# Side-chain replacements in a minibinder for an Aquimarina barrel protein

The target was an outer membrane protein of the beta-barrel family from Aquimarina, possibly a single domain of it.

Target sequence: MHAQQERPTDSLGPRVTTSGAKYTDDSSHDFNANFEVNYRVNSNLFFQIRGYRDKNASQDLFGGSFFAKKYVTKRFYMYSGLSAEFMGGVFPDESISVKLSQFNMANGMGYDLNKNFTIEVENLINVKQNFGGFSNQNDFSVRGKFKF

Starting binder: SMSKKELILMKLYDFFQDYLANGPKAQKVKELFNKGDYAEGYKEGIEVIDELAEKLKELLKEYPDNEDLKELYEDLLVMRKIFVAIHKSLANQ

Predicted complex (target, then binder):
């Protein structure tokens, strides 16, 4: 019987693991993909890279995050790091562009219900936004995460 | 057909997702965090944890021998302690 979702023990597995991920949301998507890469520092501490692409008829968003993730119990973890989001598109002149949309600090926590299902709560704190004017871009979100 | 363990997992997933997204106290935490009031956000978050723990007790009455539910309850207590500590640290800044 596998005891846990991540492989934190020194003798049991590779230092680097990867998985695809699917997050729950209400939005309609033409394309949605998520992935995670985990580097095991020790039995309960990981560095994690996340990436996503979320495309629909109106926009094409890409994002990447770098986190330190620490399990505080067998299933409960907390994480912090940086997140960047980019907007892409093909313009009428057929040019392709990618523009930084947001740069955020992220703090969150997760609970592994089993090896494939996790609930995460995440707070984003906007550090830089490529829009005019000030806005409250702090964002608190809840997601279900299925890892495969 | 769905196994008993998968059914319990679905109930937990649906409950936590819905409550955290839509519950009145969870919405208050969201509002406080969105305006940058983290000290009050974590204070209200303690109450969210307490409500989740009470709802989990109700689910435990239905499935009293489920070790995953018992473990989640214990982990909520750990989360509560962490929220108390974070709130105290922020309130003293």
């Amino acid at each position: 019987m596998h005891a846990q979702q991540e492989r934190p023990t020194d003798s049991l597995g590779p230092r680097v693991t990867t998985s695809g991920a699917k997050y729950t949301d209400d939005s309609s998507h033409d394309f949605n993909a998520n992935f995670e890469v985990n580097y095991r520092v020790n039995s309960n501490l990981f560095f994690q890279i996340r990436g996503y692409r979320d495309k629909n008829a109106s926009q094409d968003l890409f994002g990447g995050s770098f986190f330190a993730k620490k399990y505080v119990t067998k299933r409960f973890y907390m994480y912090s790091g940086l997140s960047a989001e980019f907007m892409g598109g093909v313009f009428p002149d057929e040019s392709i562009s990618v523009k930084l949309s947001q740069f955020n600090m992220a703090n969150g926590m997760g609970y592994d219900l089993n090896k494939n299902f996790t609930i995460e709560v995440e707070n984003l704190i906007n550090v830089k936004q490529n829009f005019g004017g000030f806005s409250n871009q702090n964002d608190f979100s809840v997601r279900g995460k299925f890892k495969f | 057909s769905m196994s008993k363990k998968e059914l319990i997992l679905m109930k937990l997933y649906d409950f936590f997702q819905d409550y955290l997204a839509n519950g009145p106290k969870a919405q208050k935490v969201k509002e406080l965090f969105n305006k940058g009031d983290y000290a009050e956000g974590y204070k209200e978050g303690i109450e969210v944890i307490d409500e989740l723990a009470e709802k989990l007790k109700e689910l435990l009455k239905e499935y009293p021998d489920n070790e995953d539910l018992k473990e989640l309850y214990e982990d909520l207590l750990v989360m509560r302690k962490i929220f108390v500590a974070i709130h105290k640290s922020l309130a003293n800044q």

All structures and binding changes described here were predicted by computation, and none was measured.

## 1. F16L+A21L

F16L+A21L ranked higher than the starting binder and became the template, the best design so far and the basis for further replacements. In the binder's first helix, Leu16 kept the contact that phenylalanine had made with target Ile119. Leu21 reached target Val142, whereas alanine had lacked a steady partner. This added hydrophobic contact plausibly helped, although the two replacements were not tested separately.

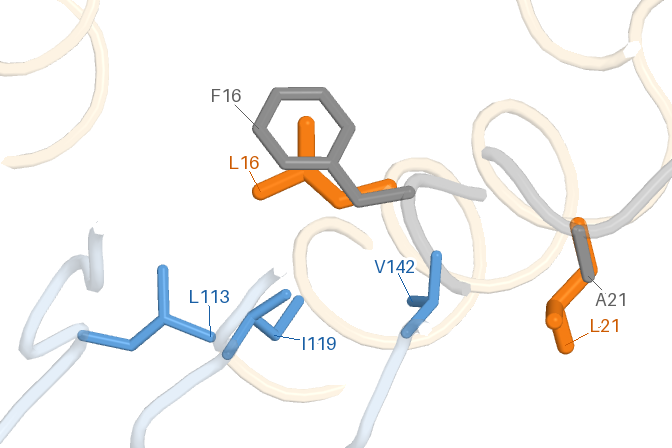
F16L+A21L beside target Leu113, Ile119 and Val142, with old side chains gray, new ones orange and target residues blue. Here and below, any dashes link polar atoms that lie close in one sampled model; a bond that most other predictions lack is treated as absent in the text.

## 2. N34T+V78F

N34T+V78F was computed to be unfavorable, and the template stood. In the binder's second helix, Asn34 had hydrogen-bonded to the backbone of target Phe140, which the shorter threonine only grazed. In the fourth helix, Phe78 added target Val72 to valine's contact with Thr73, but binder Ile82 lost target Met78, and binder Tyr38 lost target Ile125. The losses apparently outweighed the gain.

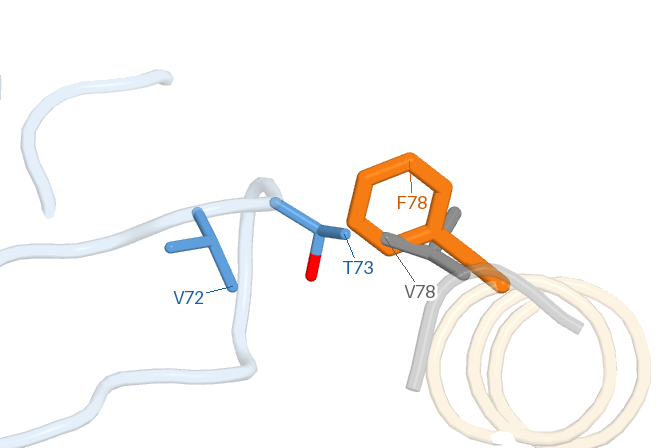
V78F beside target Val72 and Thr73.

## 3. L9D+E71D

The rank was essentially unchanged by L9D+E71D, which was not kept. Binder position 9 traded packing against target Asn114 for a hydrogen bond to it. Asp71 preserved glutamate's salt bridge to target Arg75 and added a backbone hydrogen bond to target Tyr111. Either acid seemed to suit the positively charged loop residue.

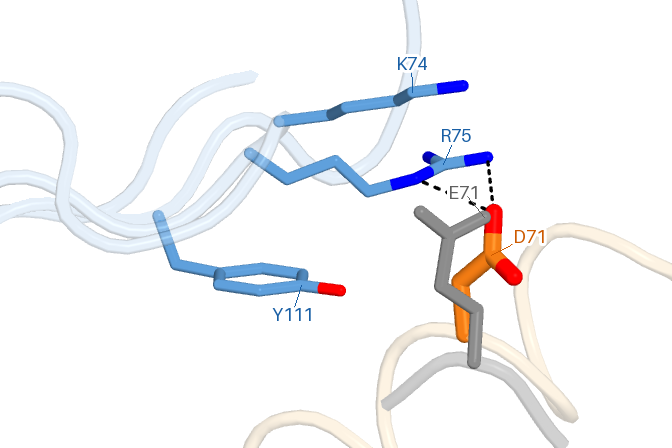
E71D with target Lys74, Arg75 and Tyr111.

## 4. L16R+G36S

L16R+G36S ranked far lower and was discarded. In the template, Leu16 lay against target Ile119, while Gly36, in a loop, only brushed target Asn138. The variant could not be placed reliably on the target, so its contacts were unknown. Forcing a charge against a hydrophobic strand residue was a likely cost, though the loop replacement may have contributed.

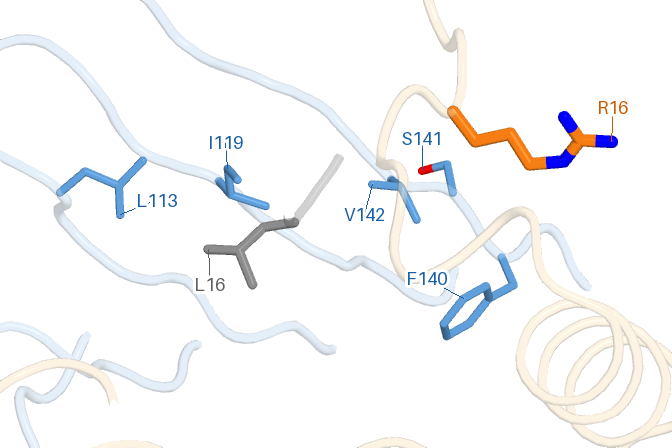
L16R laid onto the template's pose, near target Leu113, Ile119, Phe140 and Val142.

## 5. K35I+D75G

K35I+D75G was computed to be strongly unfavorable, leaving the template unchanged. Binder Lys35 had scarcely met target Asn138, but Asp75 had packed against and hydrogen-bonded to both Thr73 and Tyr111 of the target. No dependable binding arrangement emerged for the variant. Glycine cannot make those side-chain bonds and tends to destabilize helices, making it the likelier cause.

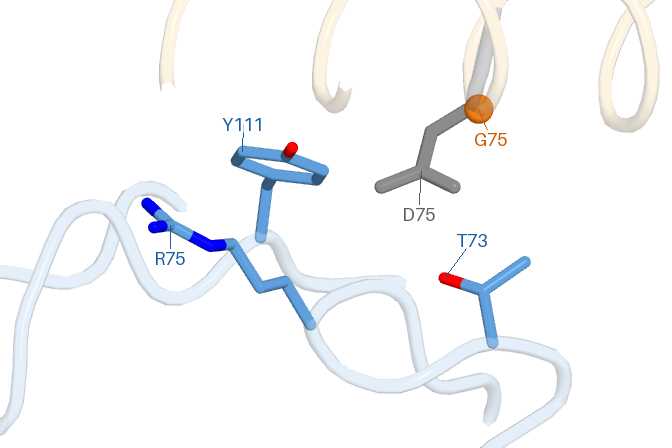
D75G superimposed on the template's pose, with target Thr73, Arg75 and Tyr111.

## 6. K30Y+G36Y

With K30Y+G36Y the design ranked much lower and was dropped. Binder Tyr30 kept lysine's contact with target Phe140 and added Val121, while Tyr36 hydrogen-bonded to target Asn138, which glycine had hardly reached. However, binder Asn34 lost its hydrogen bond to the Phe140 backbone, and binder Phe33 and Tyr38 lost their packing against target Asn123 and Ile125, respectively. The new rings may have displaced a better arrangement.

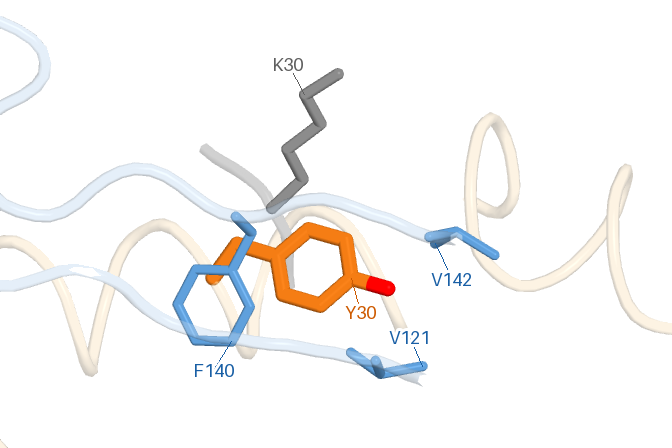
K30Y beside target Val121, Phe140 and Val142.

## 7. L20A+V78L

L20A+V78L ranked far below the template, which was retained. Binder Leu20 had rested on target Val142, whereas alanine held no lasting contact. Leu78 only skimmed target Val72 and Thr73, giving up valine's packing against the latter. Binder Leu12 and Tyr13 also lost target Leu113, and binder Ile82 lost Val72. Thinner packing along both helices probably explained the drop.

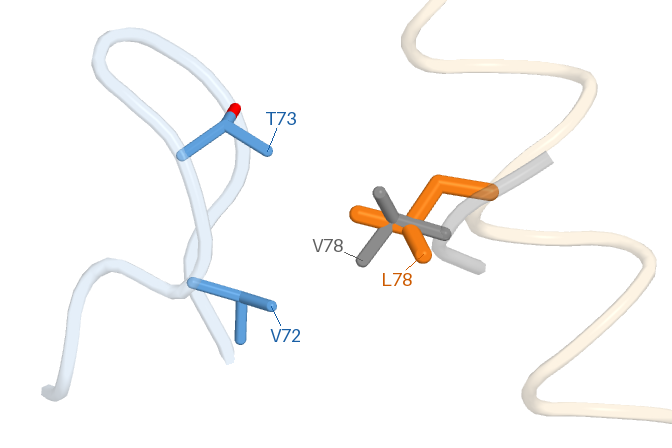
V78L next to target Val72 and Thr73.

## 8. E71I+D75E

The computed effect of E71I+D75E was highly unfavorable, and neither replacement was kept. The variant had no trustworthy pose, so only the old contacts offered clues. Isoleucine could not reproduce the salt bridge from binder Glu71 to target Arg75. Glu75 retained aspartate's charge, but its extra methylene may have misaligned the hydrogen bonds to target Thr73 and Tyr111.

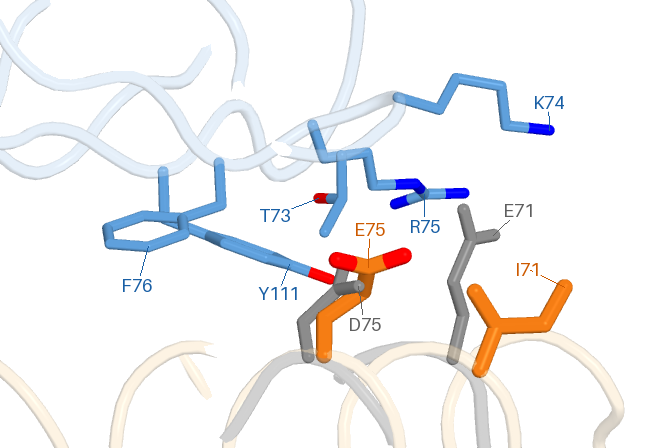
E71I+D75E laid onto the template's pose, near target Thr73, Arg75 and Tyr111.

## 9. L12E+V78M

L12E+V78M ranked lower and was set aside. Binder Leu12 had packed against target Leu113, which glutamate hardly touched. The binder's new Met78 reached target Val72 as well as valine's partner, Thr73. Exchanging a hydrophobic contact for a charge could explain the result, although methionine may also have fitted less well than the compact valine.

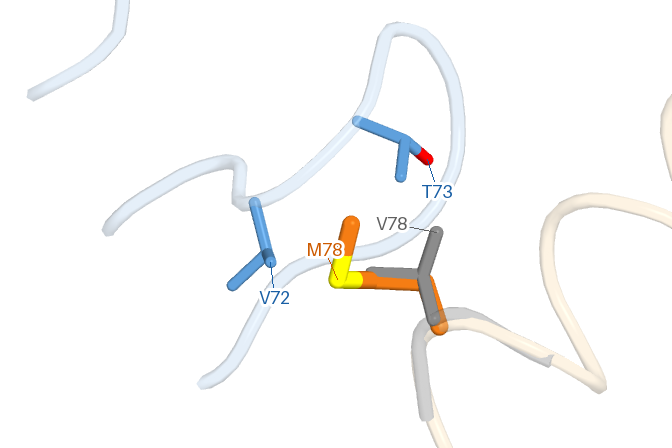
V78M with target Val72 and Thr73.

## 10. F33E+E71D

F33E+E71D was computed to be very unfavorable and was rejected. Binder Glu33 kept phenylalanine's backbone hydrogen bond to target Asn138 and still touched Phe140, but no longer packed against Asn123. Binder Leu12 and Tyr38 also lost packing contacts. Asp71 held the salt bridge to target Arg75, as in the neutral trial 3, which pointed to the exchange of an aromatic ring for a charge at position 33 as the main cost.

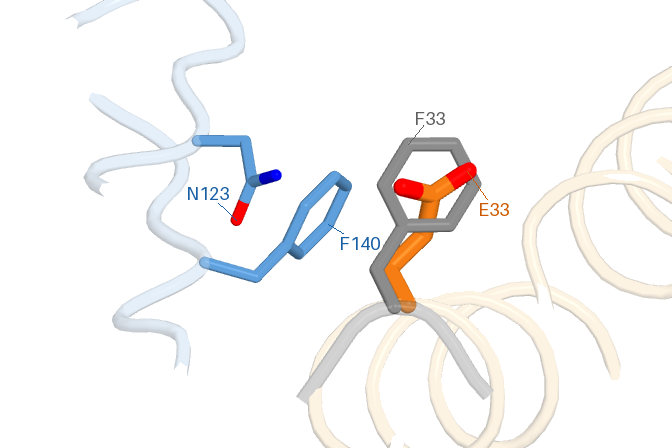
F33E beside target Asn123 and Phe140.

## 11. L21F+L72Y

L21F+L72Y ranked about level with the template and was not adopted. Binder Phe21 added target Arg143 to leucine's contact with Val142. Tyr72 still lay against target Tyr111, without the former backbone hydrogen bond, and also reached Arg75 and Leu113, hydrogen-bonding to the latter's backbone. Meanwhile binder Leu12 and Tyr13 lost Leu113, and Tyr13 exchanged target Ile119 for Phe117. Gains and losses appeared to cancel.

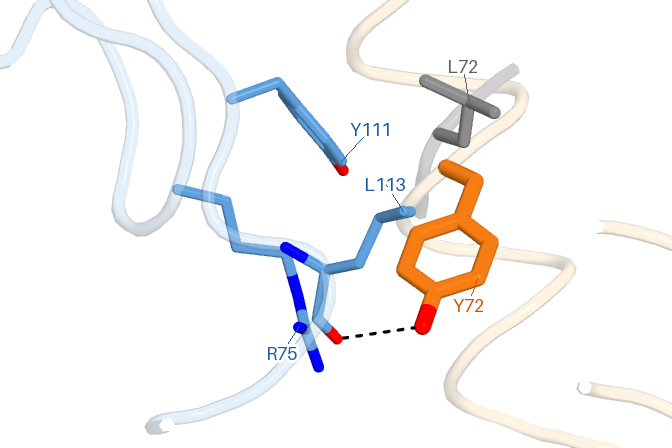
L72Y among target Arg75, Tyr111 and Leu113.

## 12. Q17M+L69A

Q17M+L69A was computed to be favorable, and this design became the template. Binder Gln17 had only grazed target Ile119 in the preceding template, whereas methionine packed across Ile119, Val142, Arg143 and Gly144. Neither leucine nor alanine at binder position 69 had a steady target partner. A flexible, nonpolar chain settling onto the strands was thus the likelier source of the gain, though an indirect effect of L69A was not excluded.

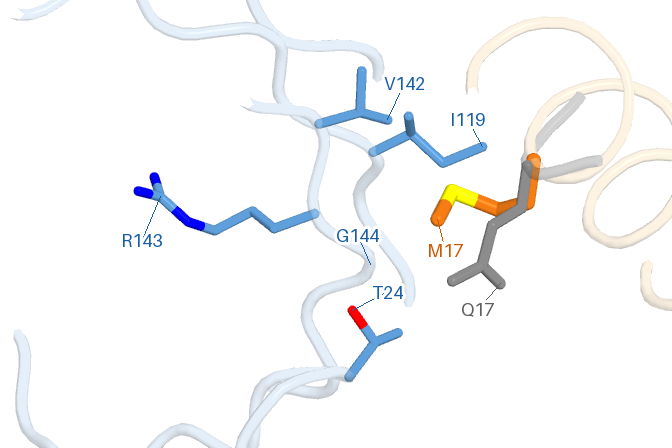
Q17M with target Thr24, Ile119, Val142, Arg143 and Gly144.

## 13. L20F+L72F

L20F+L72F ranked lower than the new template and was discarded. Each ring kept its leucine's partner, target Val142 for Phe20 and target Tyr111 for Phe72. Binder Leu12 regained target Leu113, but Leu21 lost Val142 and binder Val29 lost target Phe140. The added bulk may have held neighboring side chains off the strands.

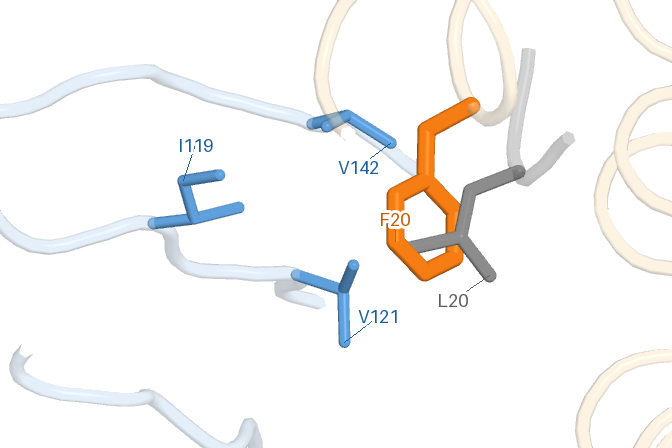
L20F near target Ile119, Val121 and Val142.

## 14. M17A+L20M

For M17A+L20M the computed change was unfavorable, so the template remained. Binder Ala17 gave up methionine's broad packing and kept only a marginal contact with target Ile119. Met20 still met target Val142, as leucine had, but binder Tyr13 and Val29 lost target Gly144 and Phe140, respectively. The result was consistent with a useful role for Met17, without isolating it.

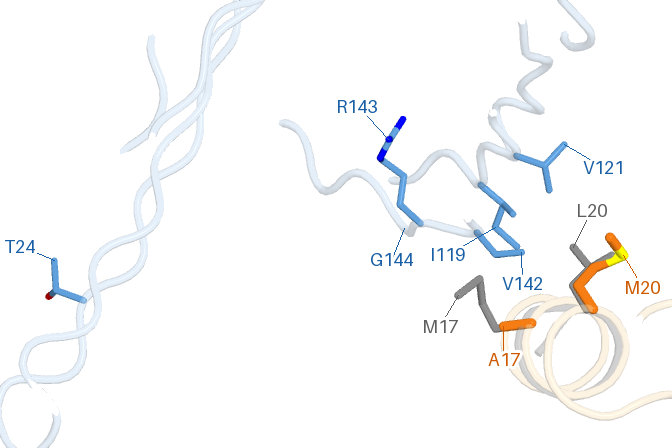
M17A+L20M beside target Ile119, Val142, Arg143 and Gly144.

## 15. L20N+D75S

L20N+D75S ranked far lower and was not carried forward. Its placement on the target was too uncertain to assign contacts. Asparagine put a polar amide where binder Leu20 had covered target Val142, and serine lacked the reach and charge of Asp75, the partner of target Thr73 and Tyr111. Either replacement could have been damaging.

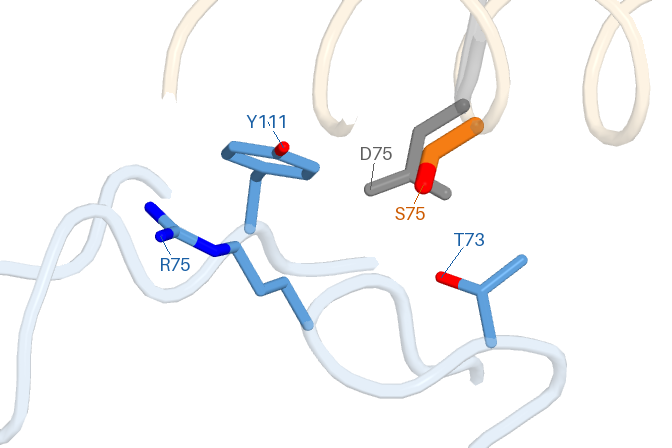
D75S superimposed on the template's pose, beside target Thr73, Arg75 and Tyr111.

## 16. K30I+D68F

K30I+D68F was computed to be strongly unfavorable and was dropped. Binder Phe68 exchanged aspartate's salt bridge with target Arg75 for packing against Arg75, Tyr111 and Leu113. Ile30 touched target Phe140, as lysine had, but binder Val29 lost Phe140, Met17 lost target Gly144, and Phe33 lost its backbone hydrogen bond to target Asn138. The beta-branched isoleucine may have unsettled the second helix.

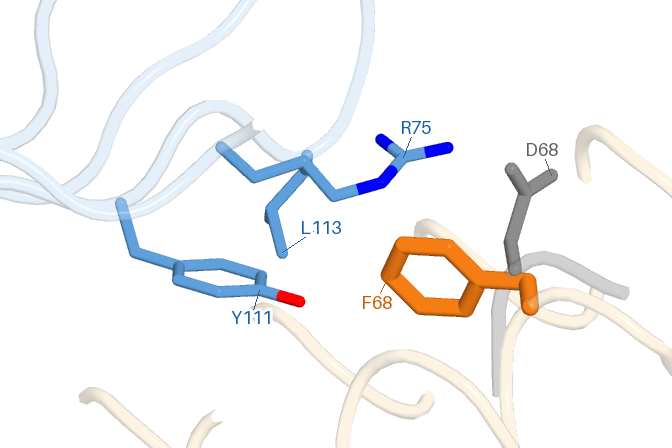
D68F with target Arg75, Tyr111 and Leu113.

## 17. D68F+K70R

D68F+K70R made no appreciable difference to the rank, and the template stood. Binder Phe68 again traded the salt bridge for packing against target Arg75, Tyr111 and Leu113, while position 70 had no steady target contact before or after. Unless K70R concealed a penalty, Phe68 was tolerated, which implicated K30I in trial 16.

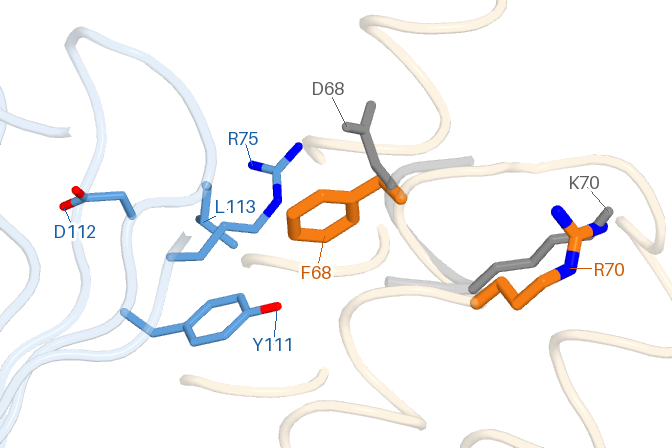
D68F+K70R with target Arg75, Tyr111, Asp112 and Leu113.

## The resulting design

The best design overall came from trial 12. It carried F16L+Q17M+A21L+L69A and ranked higher than the starting binder in predicted binding.

Final binder: SMSKKELILMKLYDFLMDYLLNGPKAQKVKELFNKGDYAEGYKEGIEVIDELAEKLKELLKEYPDNEDAKELYEDLLVMRKIFVAIHKSLANQ

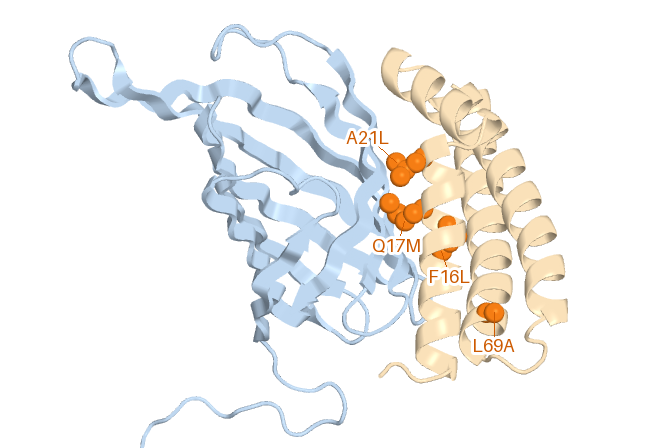
The final complex, with the target pale blue, the binder pale orange and the side chains that differ from the start as orange spheres.

## What the target wanted from a binder

Because replacements came in pairs, the preferences at single positions remained inferences. Along the first helix, the predictions favored medium-sized nonpolar side chains: binder Leu16, Met17, Leu20 and Leu21 covered the target's strand surface around Ile119 and Val142. Designs with a charge at 16, alanine at 17, or a small, polar or aromatic residue at 20 ranked lower.

Around target Phe140, the predictions favored keeping binder Lys30, the aromatic Phe33 and the hydrogen-bonding Asn34. In the fourth helix, they favored Asp75 bridging target Thr73 and Tyr111; every variant that replaced it ranked far lower. An acid at binder position 71 suited target Arg75, and no design with a residue larger than valine at 78 matched its template. Binder positions 9 and 68 appeared more permissive.

Overall, the predictions argued against charge on hydrophobic contacts, the loss of well-placed hydrogen bonds, and bulk that gained contacts at the expense of neighboring residues.